Q: The target is a toxin from Pseudomonadota, with this sequence: MLELLVRPRARRDLKEIWRYTVQQWGAAQADQYLYDLDREIQELLKFPELGTPYEHVRAGYRRLHVKRHLVFYRRDGQRLEIVRVLHDAMDVKSHL

The starting binder is a nanobody, numbered sequentially along its chain: EVQLVESGGGLVQAGGSLRLSCVASGITSGLLNMAWYRQPPGNERDWVATILFGLLDYADSVKGRFTVSRDNAKNTLYLQMNSLEPEDTATYYCWDDFRRIWGQGTLVTVSS

The two are predicted to dock like this:
């Protein structure tokens, strides 16, 4: 099983997603959304190749589309590093 | 309303083990961003361990001795404490970082 690392900025991304989702749709919807996101991140630990390559912006990066967000990650040996979690409507290049 | 209730504290001899529980009510999706803190007598609360989306992180003083786990079906966060030392004596608190709420605490006393 790969070891999960979450960069500080990605930790902030996850907290911001929860806050925004609560504000827009309430706590029940936010809980479910974040639960679904967590499940997909756990699948990456089992299957790190689930996302698509994102080499044209950053070598070694991959992205996984989960609902309305993109999970950007890379594998570093036995570690899977979550780099960012960005809304799918954002200009991703300016935020990486 | 979300509430956190810790239990499992008590008196234990040095070298012993305890398992603490933190039962969360009012959460419907699991315990995604939670932590354990402890407050030794007469001191401030110290960070012990965190779970964030399956990432487990531990203070150096407890690494290898304490283990965090969760049971989403029971909406419960656990702290398994092994090889307890007198300096582990404290009131242990559960913290939900998303909601920024504390539990009431459970006292652990480790006798030498």
């Amino acid at each position: 099983m790969l070891e999960l690392l979450v960069r500080p900025r990605a930790r902030r991304d996850l907290k911001e997603i929860w806050r925004y989702t609560v504000q827009q749709w309430g706590a029940a919807q936010a809980d479910q959304y974040l639960y679904d996101l967590d499940r997909e991140i756990q699948e990456l630990l089992k299957f790190p190749e689930l996302g698509t390559p994102y080499e044209h912006v950053r070598a070694g990066y991959r992205r996984l589309h989960v609902k309305r967000h993109l999970v950007f990650y890379r594998r570093d040996g036995q570690r899977l590093e979550i780099v960012r979690v960005l809304h799918d409507a954002m200009d991703v290049k300016s935020h990486l | 309303e979300v509430q956190l209730v810790e239990s499992g504290g008590g008196l234990v001899q040095a070298g012993g083990s305890l398992r603490l529980s933190c039962v969360a009510s009012g959460i419907t999706s699991g315990l995604l961003n939670m932590a354990w803190y402890r407050q030794p007598p007469g001191n401030e609360r110290d960070w012990v361990a965190t779970i964030l989306f399956g990432l487990l992180d531990y203070a150096d003083s407890v690494k290898g001795r304490f283990t965090v786990s969760r049971d989403n079906a029971k909406n419960t966060l656990y702290l398994q404490m092994n090889s307890l030392e007198p300096e582990d004596t404290a009131t242990y608190y559960c913290w939900d970082d998303f909601r920024r709420i504390w539990g009431q605490g459970t006292l652990v006393t480790v006798s030498s």

A: All structures and binding changes described here are computed predictions, not measurements.

Q: Is the I27E mutant, changed in the binder's CDR1 loop, predicted to outperform the starting design?

A: No, they perform alike in the model. A hydrophobic side chain becomes acidic, but neither version has a reliable placement on the target, so there are no contacts to compare. The starting design remains the template, the best design so far, from which the next mutant is made.

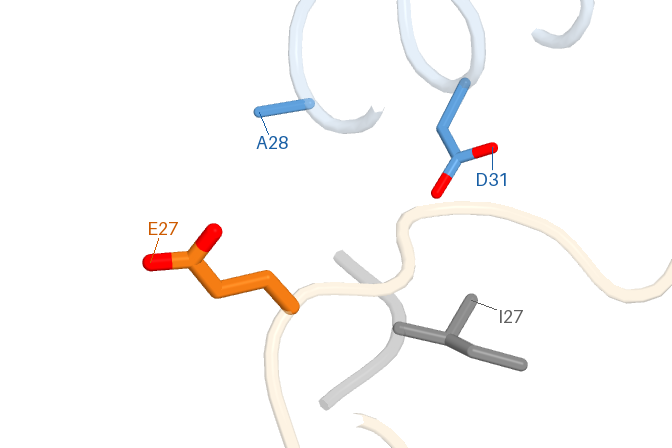
I27E, with the old side chain in gray, the new one in orange, and target A28 and D31 in blue. Each close-up shows one of several predicted models, with close polar atoms joined by dashes; a bond that most other predictions lack is treated as absent in the text.

Q: True or false: I27N would cost the binder some predicted binding.

A: False; modelled binding is retained. A neutral amide at this CDR1 position leaves the binding mode just as uncertain as the acid does. The template keeps I27.

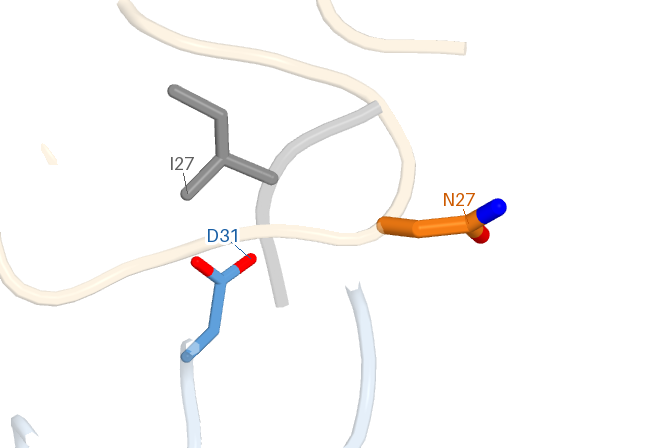
I27N, shown with target D31.

Q: Is the binder expected to be worse after F53R, in CDR2?

A: Yes, it is predicted to bind worse. An aromatic ring gives way to a flexible, positively charged chain. Losing hydrophobic surface may be the cost, but neither version docks convincingly enough to show that. F53 stays.

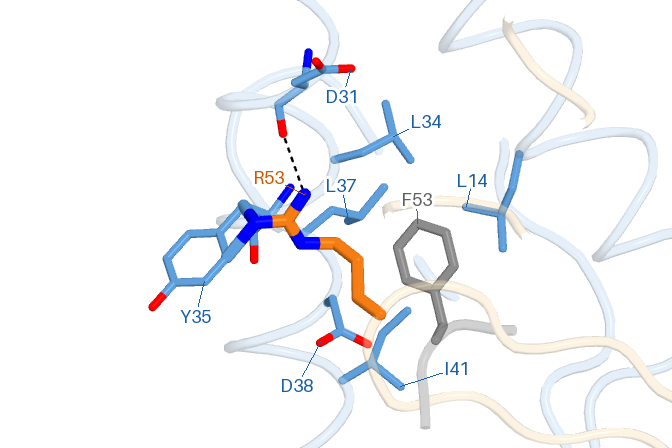
F53R, with target residues including L14, L34, L37, D38 and I41.

Q: Is F98T, in CDR3, going to bind the target worse in the model?

A: Yes, the prediction is worse. Threonine is smaller and more polar than phenylalanine and offers less surface to bury, though without a trustworthy pose no particular contact can be blamed. F98 stays.

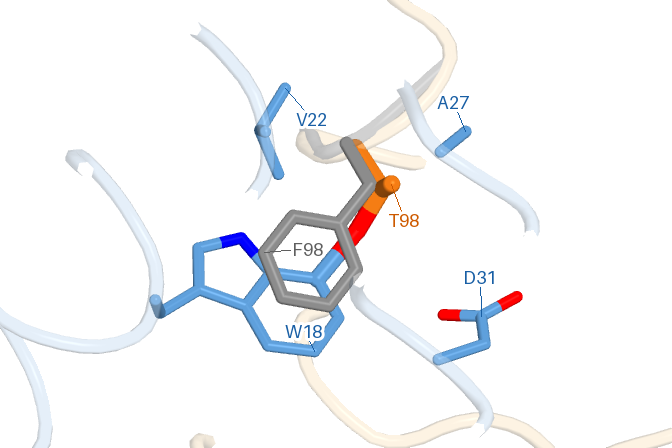
F98T, with the old binder laid onto the new pose and target W18, V22, A27 and D31 drawn.

Q: What would you anticipate from S29D, in CDR1?

A: A decline in predicted binding. The substitution puts a negative charge where the binder has a small hydroxyl group. The complex is uncertain before and after, so the cause is unclear, and the template is unchanged.

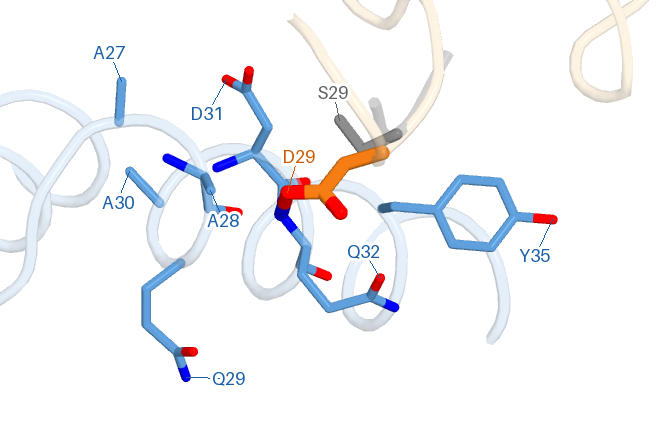
S29D, with target residues including A28, D31, Q32 and Y35.

Q: Does the CDR3 double mutant D97Y and F98Q show enhanced computed affinity over the template?

A: No, computed affinity is diminished. The loop trades an acid for an aromatic ring, and the neighbouring ring for an amide, without settling the binder on the target. The result fits with F98T, but either substitution could be responsible. Neither is kept.

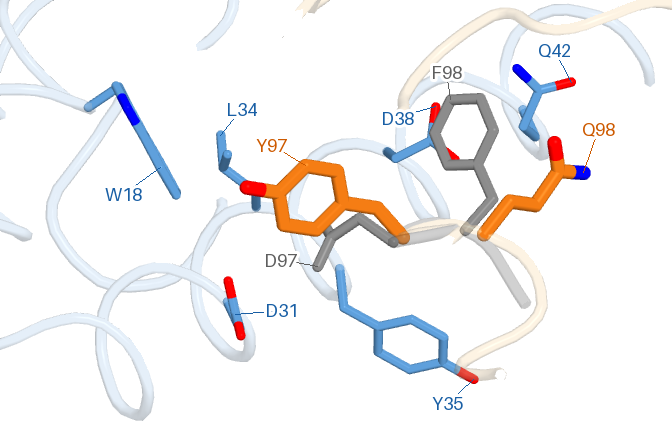
D97Y and F98Q, with the old binder laid onto the new pose and target W18, D31, L34, Y35, D38 and Q42 drawn.

Q: Does S29I in CDR1, together with L52K in CDR2, outperform the template in the model?

A: No, it is predicted to underperform. One loop gains a branched hydrophobic side chain while the other swaps one for a positive charge. There are no dependable contacts to separate their effects, and both are dropped.

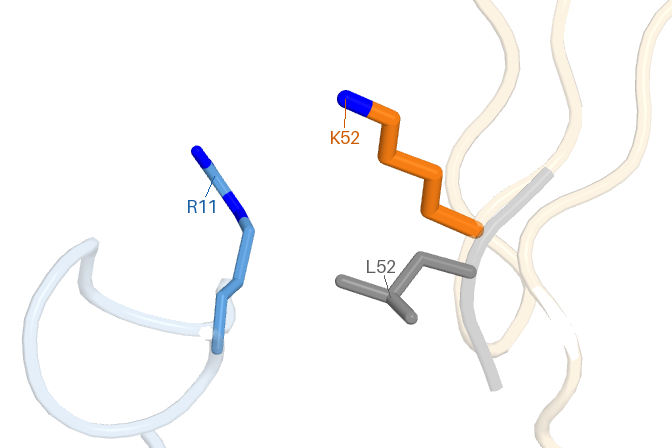
L52K, shown with target R11.

Q: True or false: I27V, in CDR1, would weaken predicted binding.

A: False; it holds about level in the model, with the placement still unresolved. Valine is simply a shorter branched side chain. Since glutamate and asparagine also make little difference, binder position 27 seems tolerant in this background. I27 stays.

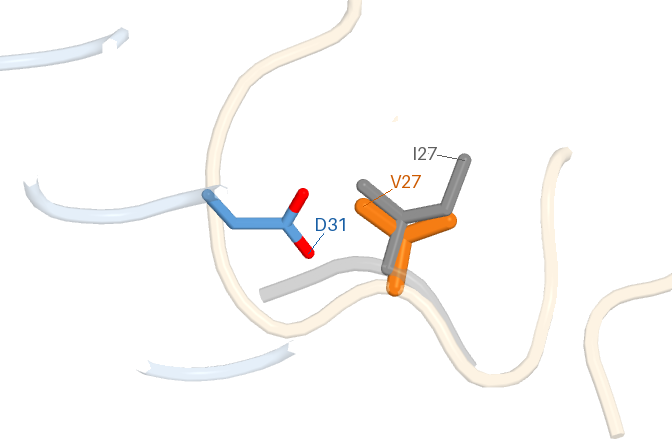
I27V, shown with target D31.

Q: Is the binder expected to be worse after L55S, in CDR2?

A: No, it is predicted to bind far better, and it now takes up a well-defined position on the target. Binder S55 hydrogen-bonds to the backbone of target L4 and V6 and rests against L4, L5 and V6, all in a strand. A small polar residue plausibly lets the loop approach the strand's backbone where a bulky leucine cannot. This mutant becomes the template.

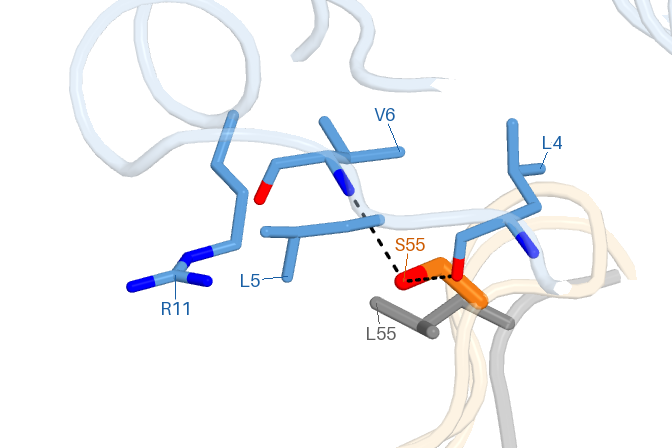
L55S, with target L4, L5, V6 and R11.

Q: On that template, is F98M going to bind worse in the model?

A: Yes, predicted binding is worse. In CDR3, F98 lies against target L14, K15, W18 and L34, whereas methionine reaches only K15 and W18. Binder S29 also loses its contact with target Y35. Hydrophobicity alone appears insufficient, perhaps because a broad, rigid ring spans this helical surface better than a slender chain. F98 stays.

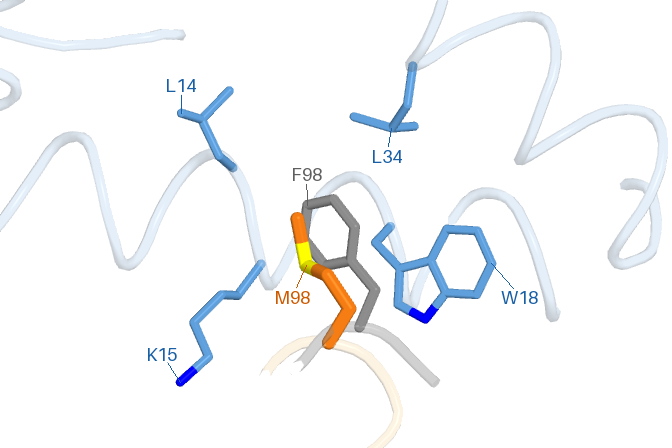
F98M, with target L14, K15, W18 and L34.

Q: What would you anticipate from T28S and S29P together, in CDR1?

A: An improvement in predicted binding. Binder residue 28 only grazes target D31, as either threonine or serine. Binder P29 keeps the serine's contacts with target D31 and Y35 and adds Q32. Proline may stiffen the loop and present its ring to the helix, but neither substitution can take the credit alone. Both enter the template.

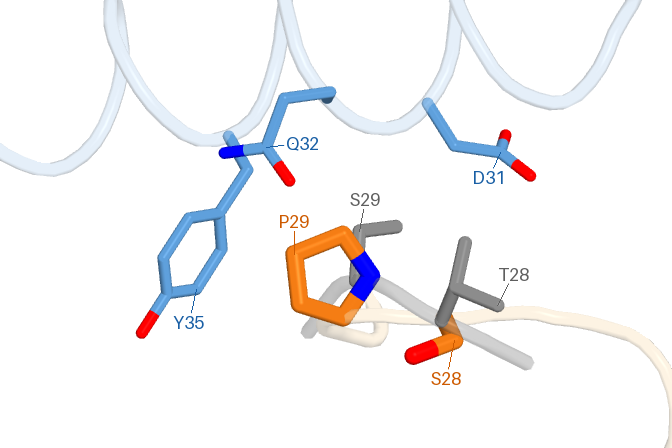
T28S and S29P, with target D31, Q32 and Y35.

Q: Does R99L, in CDR3, show enhanced computed affinity?

A: No, computed affinity is greatly diminished. Binder R99 lies against target W18 and forms a salt bridge with target D31. Leucine keeps the tryptophan contact but cannot pair with the acid. CDR1 changes partners too: binder P29 gains target W18 but leaves Q32 and Y35, and binder L32 also loses Y35. The salt bridge may therefore help align both loops on the target. R99 stays.

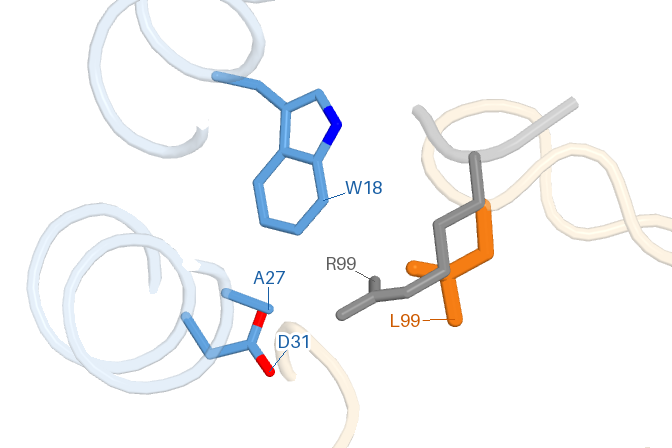
R99L, with target W18, A27 and D31.

Q: True or false: F98P would cost the binder some predicted binding.

A: True, and the modelled loss is large. In this template F98 touches target K15, W18 and L34, while proline retains only W18. Elsewhere, binder L32 loses target Y35 and binder L52 loses target L14. Proline's short reach and constrained backbone probably both hurt CDR3. As with threonine and methionine, the template keeps phenylalanine.

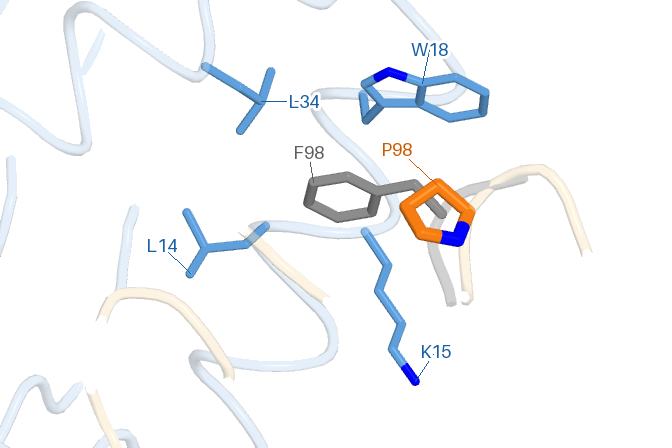
F98P, with target L14, K15, W18 and L34.

Q: Is the binder expected to be worse after L56T, in CDR2?

A: No, it is predicted to bind about the same. Although it sits beside binder S55, neither leucine nor threonine makes lasting contact with the target, which probably explains the indifference. The template keeps L56.

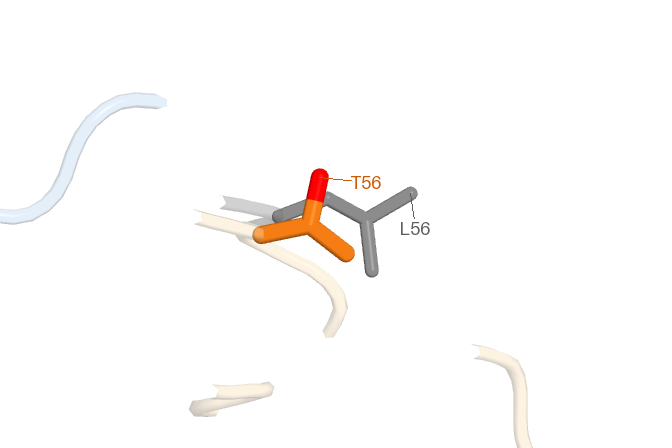
L56T, with no target residue close enough to be drawn.

Q: Is N33I, in CDR1, going to bind worse in the model?

A: No, the predictions are about equal. Asparagine brushes target K15, and isoleucine brushes both K15 and R11. Elsewhere, binder N72 gains contact with target Y35 and binder D97 forms a salt bridge with target R11, while binder L52 and F53 lose target L14 and I41, respectively. These gains and losses may cancel. N33 stays.

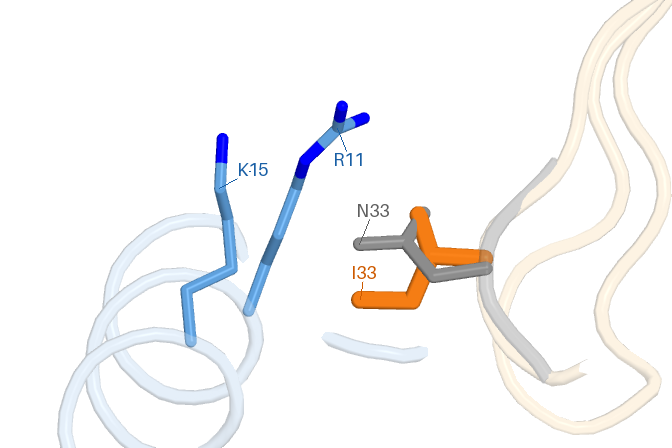
N33I, with target R11 and K15.

Q: What would you anticipate from L31I, in the binder's CDR1?

A: An improvement in predicted binding. The leucine has no persistent contact with the target, and isoleucine only skims target D38, so the contacts do not really explain the gain. Branching closer to the backbone might favor a useful loop shape, but that is conjecture. L31I joins the template.

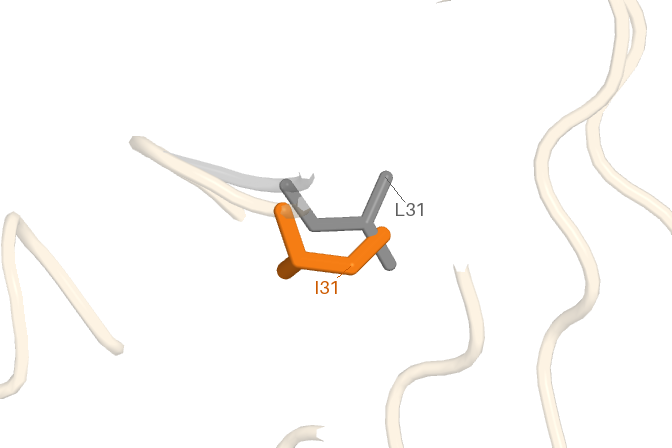
L31I, with no target residue near enough to appear.

Q: Does P29S in CDR1, combined with L56T in CDR2, show enhanced computed affinity?

A: No, computed affinity is comparable. Binder S29 keeps target D31 but gives up the proline's contacts with Q32 and Y35. Binder residue 56 still has no steady partner, and binder D97 gains packing against target K15. Since L56T alone makes little difference on an earlier template, proline seems dispensable here despite its wider contact. The template keeps P29 and L56.

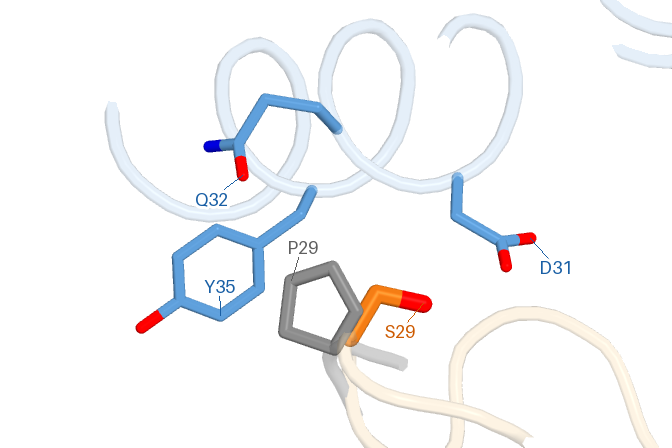
P29S, with target D31, Q32 and Y35.

Q: Does L32Y in CDR1, together with F53R in CDR2, outperform the template in the model?

A: No, it is predicted to underperform by a wide margin, and it no longer has a reliable placement. In the template, binder L32 sits against target L34, Y35 and D38. Binder F53 nestles among target L14, L34, L37, D38 and I41, with a backbone hydrogen bond to Q42. Tyrosine may crowd the first site, and arginine would bring charge into the largely hydrophobic second. F53R alone is also unfavorable in the starting design, but its share of this loss is unknown. Neither is kept.

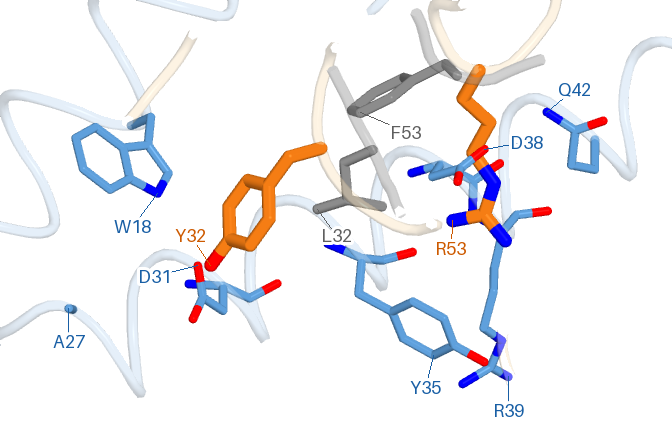
L32Y and F53R, with the mutant laid onto the earlier design's pose and target residues including W18, D31, Y35, D38 and Q42.

Q: Which design comes out best overall?

A: The one carrying T28S, S29P, L31I and L55S. It is predicted to bind far better than the starting design, with a confidently modelled interface.

Its sequence is: EVQLVESGGGLVQAGGSLRLSCVASGISPGILNMAWYRQPPGNERDWVATILFGSLDYADSVKGRFTVSRDNAKNTLYLQMNSLEPEDTATYYCWDDFRRIWGQGTLVTVSS

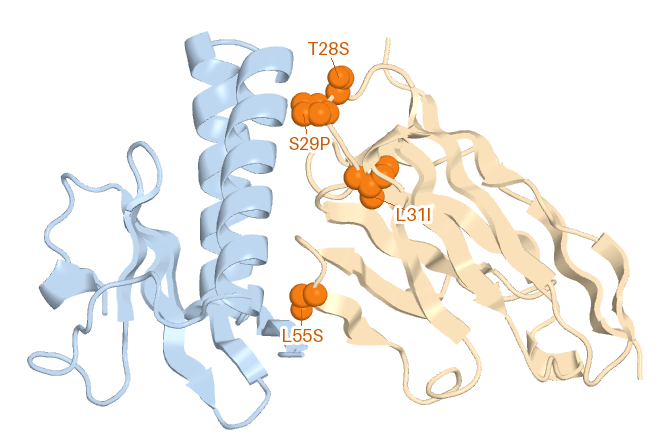
The whole final complex, with the target in pale blue, the binder in pale orange, and side chains that differ from the start as orange spheres.

Q: What does this target want from a binder?

A: The predictions favor hydrophobic side chains against its helices. Binder F53 covers the patch around target L14, L34, L37 and I41, and binder F98 meets target K15, W18 and L34. Binder L32 adds packing around target Y35, while binder L52 reaches target V6, R11 and L14. At the target's strand, they favor a small polar residue at binder position 55: serine gives the largest predicted gain and, in the final design, hydrogen-bonds to the backbone of target L4.

Around that core, they favor complementary charges. Binder R99 pairs with target D31, binder D97 with target K15, and the binder's framework R70 with target D38, though only R99 is tested alone. Binder R100 sits near the like charge of target K15, with untested effect. In CDR1, I31 and the combination of S28 and P29 are favored for less certain reasons, while binder positions 27, 33 and 56 tolerate the substitutions tried.

The predictions argue against leucine at binder position 55, arginine at 53, giving up the aromatic ring at 98, or trading the charged side chain at 99 for a purely hydrophobic one.